A phenylalanine on a strand, flanked by a threonine and a tyrosine, was the landmark of this site on the RlpA-like double-psi beta-barrel domain-containing protein from Ceraceosorus.

Target sequence: MRARDGNHHHHSHKKANNRIKTGAKITFYAVRPHHHSGEQLAKPSCGGSTPKDEDMIAAAPANSPAKCGDHVTIKHGSKEVTVKVIDTCEGCPKMGLDLSKGAFQKLATLDAGVIEGAQFWIN

Starting 74-residue minibinder: MTLEELKEEKNRLVRQVAWIEVWDPEDLAEAKRLIEEARILLRILEAMPPEDREAGEREVERILKRLREVIARQ

The predicted pose of the binder on its target:
């Protein structure tokens, strides 16, 4: 298969235009569901062992710029967190990320439920 | 539903609202109001003795039921 990669363009030194995504929606999920409410946490689609709620990890939608294994930094106000993409978020919008509880708590209380207008970039 | 179960259900619904990309604007505004109302009431209930929470828990259930109805219209 022939990779059509943008990093093969003759401008590999792409305009240091590290495109920061804005307007991102950040949610969280329980890695270990408290009660089985009809859902069961599947193993991470990117491989690896079952993570813990305190791990700095995320699920990204299949059409996300963030891919399996990527490290993504998320910024909201003065707070930041860096997470590893280990799973697929089947319901997330393109610019959405679904974080572990531990990672989300670096940005906001769980009481908030969602962060809108966040920024993120792939490291 | 207990306080902890209601907090989990509220967060599940918040995720659903966040994941819908296209909304009727009036419905989105209503969903946001319902979410805020539930969030505030849950904080109040958390500060109360557990034995005093029943009426408030029923009110959170009503709010979340309405929120589910708004979501279902999308």
């Amino acid at each position: 298969m022939r990779a059509r990669d943008g990093n093969h363009h003759h401008h590999s030194h792409k305009k240091a235009n590290n495109r920061i995504k804005t307007g991102a929606k950040i949610t969280f999920y329980a890695v270990r569901p408290h009660h089985h409410s009809g859902e069961q946490l599947a193993k991470p689609s990117c491989g690896g062992s079952t993570p813990k709620d305190e791990d700095m990890i995320a699920a990204a939608p299949a059409n996300s710029p963030a891919k399996c294994g990527d490290h993504v930094t998320i910024k909201h106000g003065s707070k930041e967190v860096t997470v590893k993409v280990i799973d697929t978020c089947e319901g997330c919008p393109k610019m959405g990320l679904d974080l572990s509880k531990g990672a989300f708590q670096k940005l906001a209380t769980l009481d908030a439920g969602v962060i809108e207008g966040a920024q993120f970039w792939i490291n | 539903m207990t306080l902890e179960e209601l907090k989990e259900e509220k967060n599940r619904l918040v995720r659903q609202v966040a994941w819908i990309e296209v909304w009727d604007p009036e419905d989105l505004a209503e969903a946001k109001r319902l979410i805020e109302e539930a969030r505030i009431l849950l904080r109040i209930l958390e500060a109360m003795p557990p034995e005093d929470r029943e009426a408030g828990e029923r009110e959170v259930e009503r709010i979340l039921k309405r929120l589910r109805e708004v979501i279902a219209r999308q």

The binder's first helix lay across that phenylalanine, the target's F28, and its second helix reached the target's D111. All structures and binding outcomes here were computed, with no experiment behind them.

The first mutant was A18E, in helix 1, where the alanine's backbone hydrogen-bonded to the target's K25. The predicted outcome was a large loss of affinity. No reliable pose emerged, perhaps because glutamate could not fit so close to the target's strand.

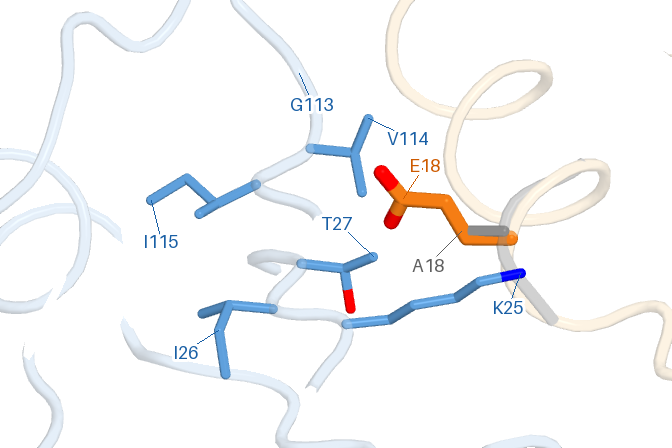
A18E overlaid on the earlier pose near target K25, T27 and V114, with the old side chain gray, the new one orange and target residues blue. In every panel, a dashed line is a polar contact in that particular model; the text goes by what most predictions agree on, which may be fewer bonds.

W19H replaced a helix 1 tryptophan that rested against the target's C89, G91, C92 and P93. The model suggested lower affinity than before. Histidine hydrogen-bonded to the target's T27 but gave up C89 and P93, apparently a poor trade in this background.

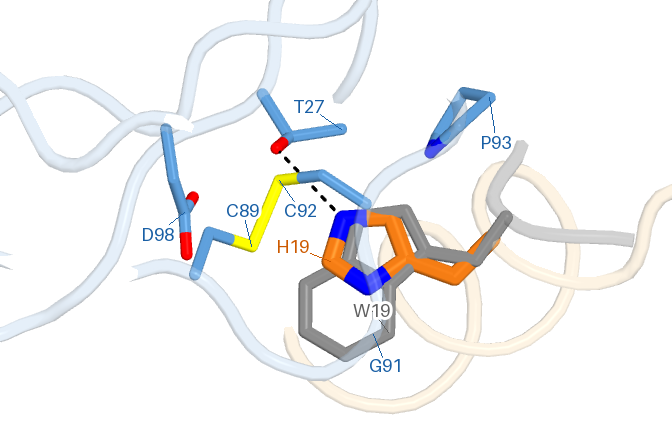
W19H beside target T27, C89, G91, C92 and P93.

N11Y changed the helix 1 asparagine lying against the target's F28. The modelled interaction gained greatly in strength, and this became the current lead. Tyrosine touched both F28 and L110 on the target, probably covering this hydrophobic patch better than a small amide could. Salt bridges also appeared from binder E8 to target K101 and binder K10 to target D111.

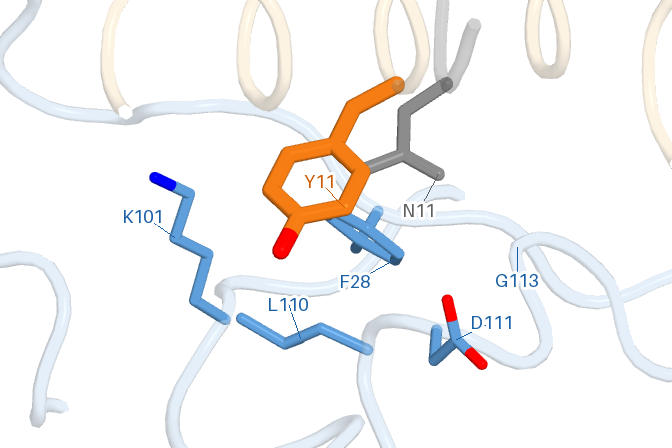
N11Y with target F28, K101, L110 and D111.

V14L lengthened a helix 1 side chain that met the target's G113 and V114. Modeling suggested that the binder lost affinity. Leucine kept only G113, so the shorter valine may have fitted this loop better.

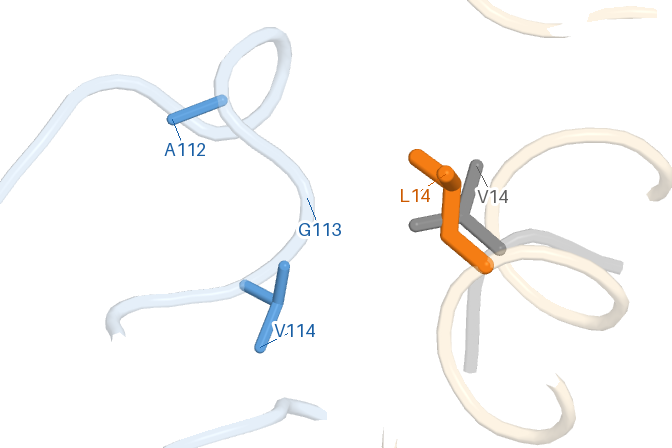
V14L next to target G113 and V114.

E26K reversed a charge in helix 2, at a position without lasting target contact. The predicted grip was essentially unchanged, and the mutation was not kept. Lysine also stayed clear of the target.

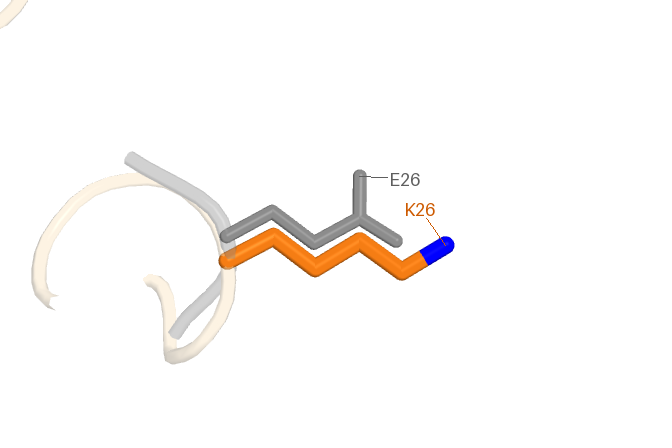
E26K, with no target residue close enough to draw.

W19H was then tried on the lead carrying Y11, again removing tryptophan from the target's loop between C89 and P93. Predicted binding was higher, and this mutant became the current lead. Histidine hydrogen-bonded to the target's T27 and touched G91 and C92, just as before, so its contacts did not explain the reversal. Possibly the anchoring by Y11 made the tryptophan's broad surface dispensable.

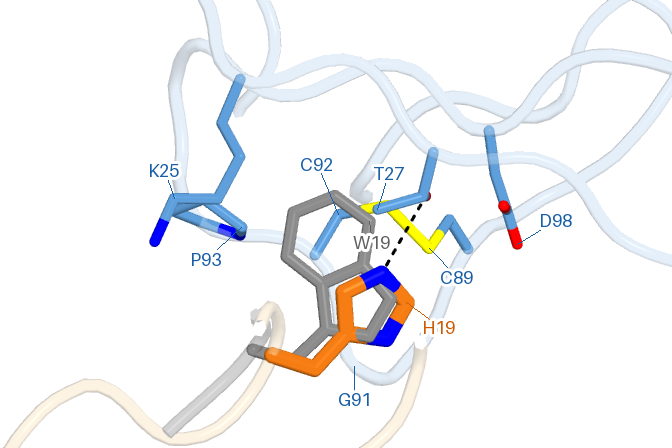
W19H in the Y11 background, with target T27, G91 and C92.

Y11F/R15N altered two helix 1 residues. Y11 had touched the target's F28 and L110, while R15 lay along its T27 and Y29 and formed a salt bridge with its D98. A steep fall in affinity was predicted, with no dependable pose. Losing the salt bridge was a plausible cause, but could not be separated from losing the tyrosine hydroxyl.

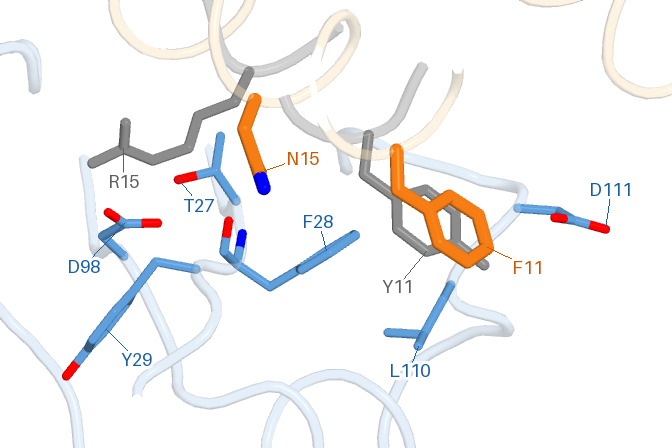
Y11F/R15N among target T27, F28, Y29, D98 and L110.

A18W replaced the alanine that now nestled against the target's K25 and V114, its backbone hydrogen bond intact. The model put affinity far below the current lead's. It could not place the binder with confidence, suggesting that there was no room for an indole ring.

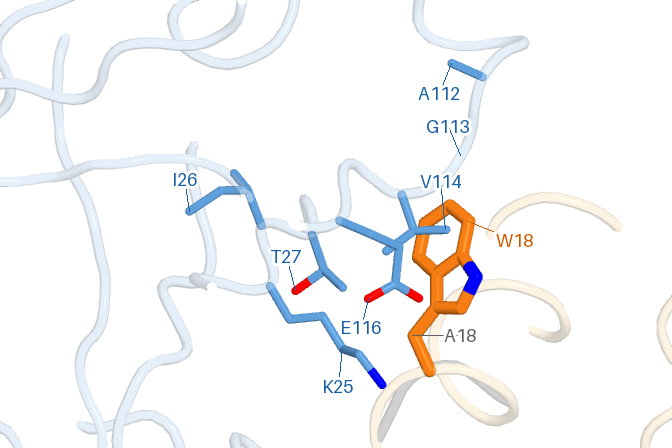
A18W overlaid on the earlier pose near target K25, T27 and V114.

A38L enlarged a helix 2 residue with no persistent target contact. The computed interaction kept about the same strength, and the lead stood. Leucine made no contact either. Binder E5 newly touched the target's H34 and hydrogen-bonded to its H36, without evident benefit.

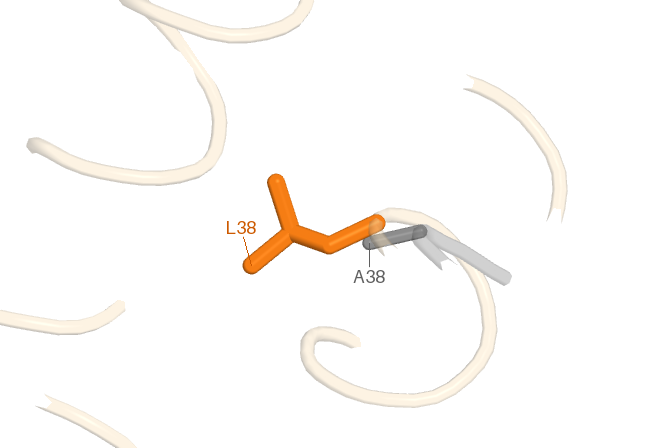
A38L, with no target residue within drawing distance.

A18G/R43M removed both the methyl group facing the target's K25 and V114 and a helix 2 salt bridge to its D111. Modeling suggested that the binder lost much of its affinity, and no credible pose remained. Glycine may have loosened the helix and methionine lacked the charge, but their shares were unresolved.

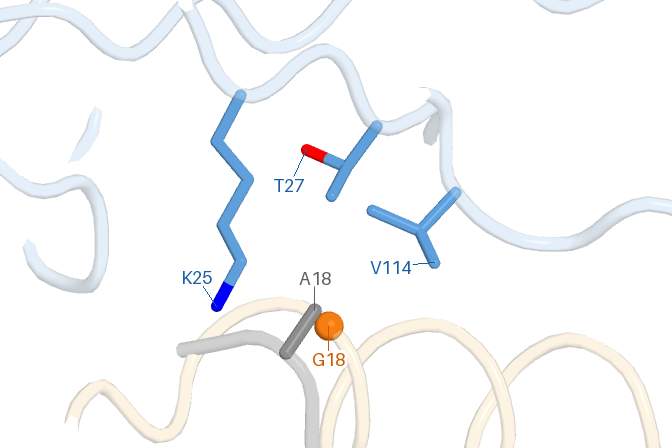
The A18G mutation of this pair, near target K25, T27 and V114.

K10R/R39K exchanged basic residues in helices 1 and 2. Both had formed salt bridges with the target's D111, and K10 also hydrogen-bonded to its backbone. The pair improved the predicted grip and became the current lead. R10 kept the backbone bond and K39 rested against D111, yet both salt bridges were gone. The contacts did not account for the gain, and neither mutation was tested alone.

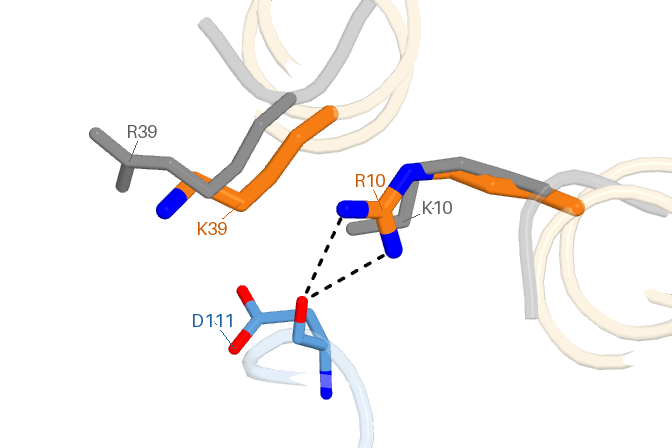
K10R/R39K around target D111.

H19R/R43Y replaced the histidine touching the target's T27, G91 and C92 and the arginine paired with its D111. Predicted binding was much lower. Binder R19 still touched G91, hydrogen-bonded to the backbone of the target's E90 and formed a salt bridge with its D98, while binder Y43 had no lasting contact. These gains apparently did not offset the lost T27 and D111 interactions, though either mutation could have dominated.

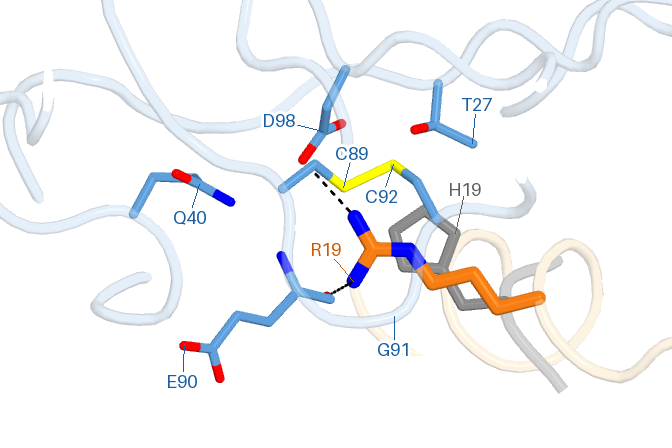
The H19R mutation of this pair, with target T27, E90, G91 and D98.

E21T/R43K changed a loop glutamate that only grazed the target's P93, along with the arginine bridging to its D111. The prediction was little change in affinity, and the lead stayed. Binder T21 lost touch with the target, while K43 preserved the salt bridge, suggesting that either basic side chain could serve.

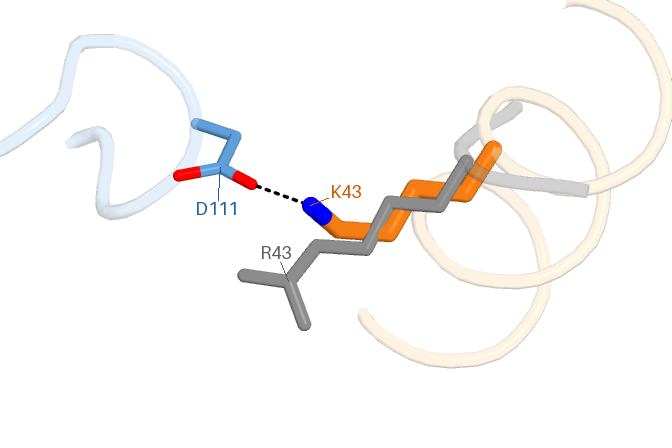
The R43K mutation of this pair, beside target D111.

H19N removed the ring that hydrogen-bonded to the target's T27 and lay against its G91 and C92. The model suggested far lower affinity and found no trustworthy pose. Asparagine can also form hydrogen bonds, but may have lacked the reach and flat surface to span strand and loop.

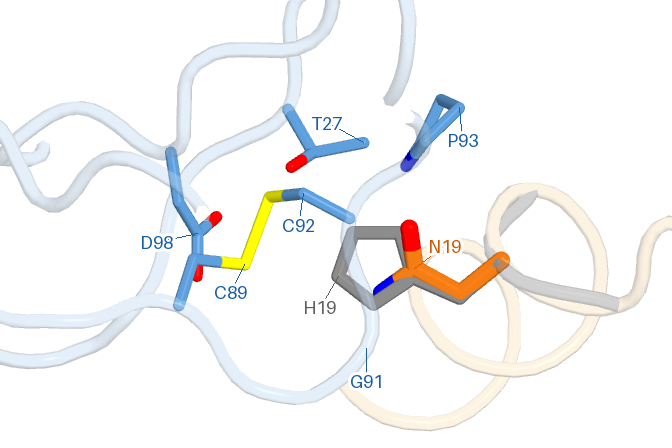
H19N overlaid on the earlier pose near target T27, G91 and C92.

R12T shortened a helix 1 residue that had no regular partner on the target. The modelled interaction roughly matched the current lead's, and the mutation was set aside. Threonine found no partner either, consistent with a position outside the interface.

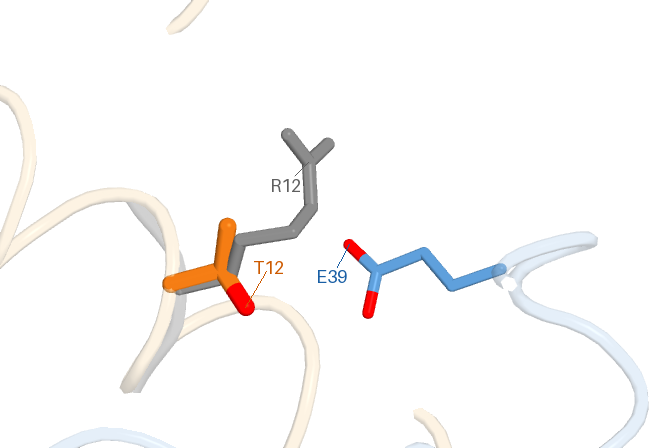
R12T near target E39.

A18V added branching to the alanine that touched the target's V114 and hydrogen-bonded through its backbone to K25. Modeling suggested a large loss of affinity. The binder adopted a different pose, with V18 against the target's R19, I20 and W121. Even valine seemed too large for the original seat.

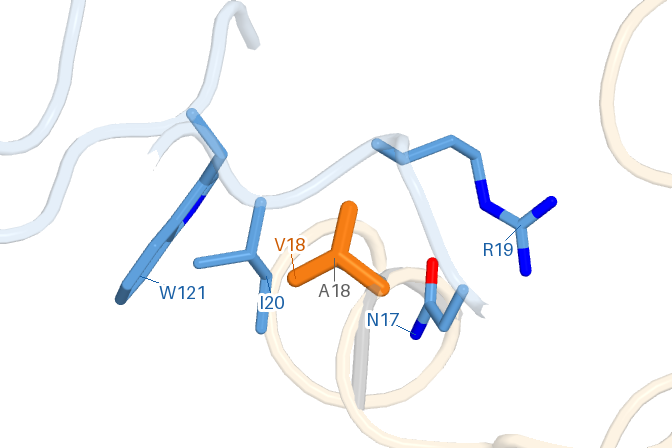
A18V with the old binder overlaid on the new pose, near target R19, I20 and W121.

H19Y put a larger ring in place of the histidine contacting the target's T27, G91 and C92. It loosened the predicted grip. Tyrosine kept those interactions and added the target's C89 and P93, so lost contacts were not the explanation. Like tryptophan in the Y11 background, it may have fitted less comfortably than histidine.

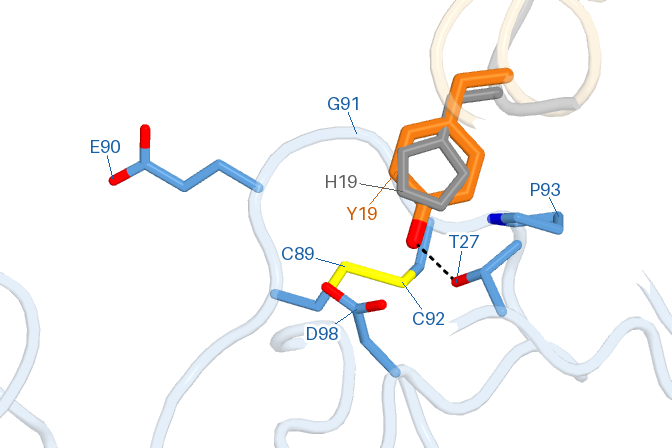
H19Y with target T27, C89, G91, C92 and P93.

R43N made the helix 2 partner of the target's D111 short and neutral. Predicted binding was lower. Asparagine only brushed D111, and this single mutation supported the inference that the salt bridge mattered.

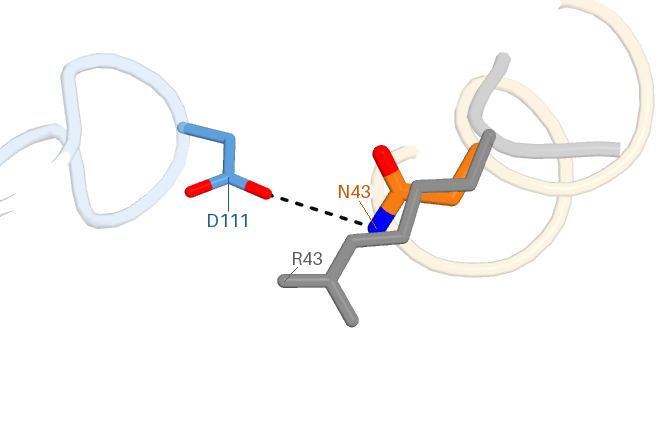
R43N beside target D111.

The best design overall was K10R/N11Y/W19H/R39K, with a confidently modelled interface and far better predicted binding than the start.

Final sequence: MTLEELKEERYRLVRQVAHIEVWDPEDLAEAKRLIEEAKILLRILEAMPPEDREAGEREVERILKRLREVIARQ

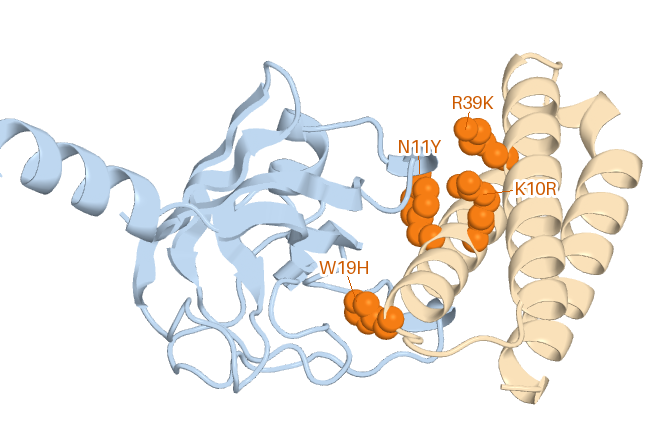
The final complex, with the target pale blue, the binder pale orange and side chains differing from the start as orange spheres.

The predictions favored a binder whose first helix carried most of the interface. They favored tyrosine at 11 over the target's F28 and L110, valine at 14 against its G113, and alanine at 18, where the backbone met its K25. With Y11 present, histidine was the preferred residue at 19, linking the target's T27 to its G91 and C92. Binder R15 paired with target D98 and binder E8 with target K101, although neither was tested alone. Around the target's D111, the favored set was R10 and K39 together, plus a long, positively charged side chain at 43.

The changes to avoid, by these predictions, were anything larger than alanine at 18, leucine at 14, asparagine or a bigger ring at 19 in the final background, and loss of the charge at 43. Binder positions 12, 26 and 38, and probably 21, tolerated the substitutions tried but offered no gain.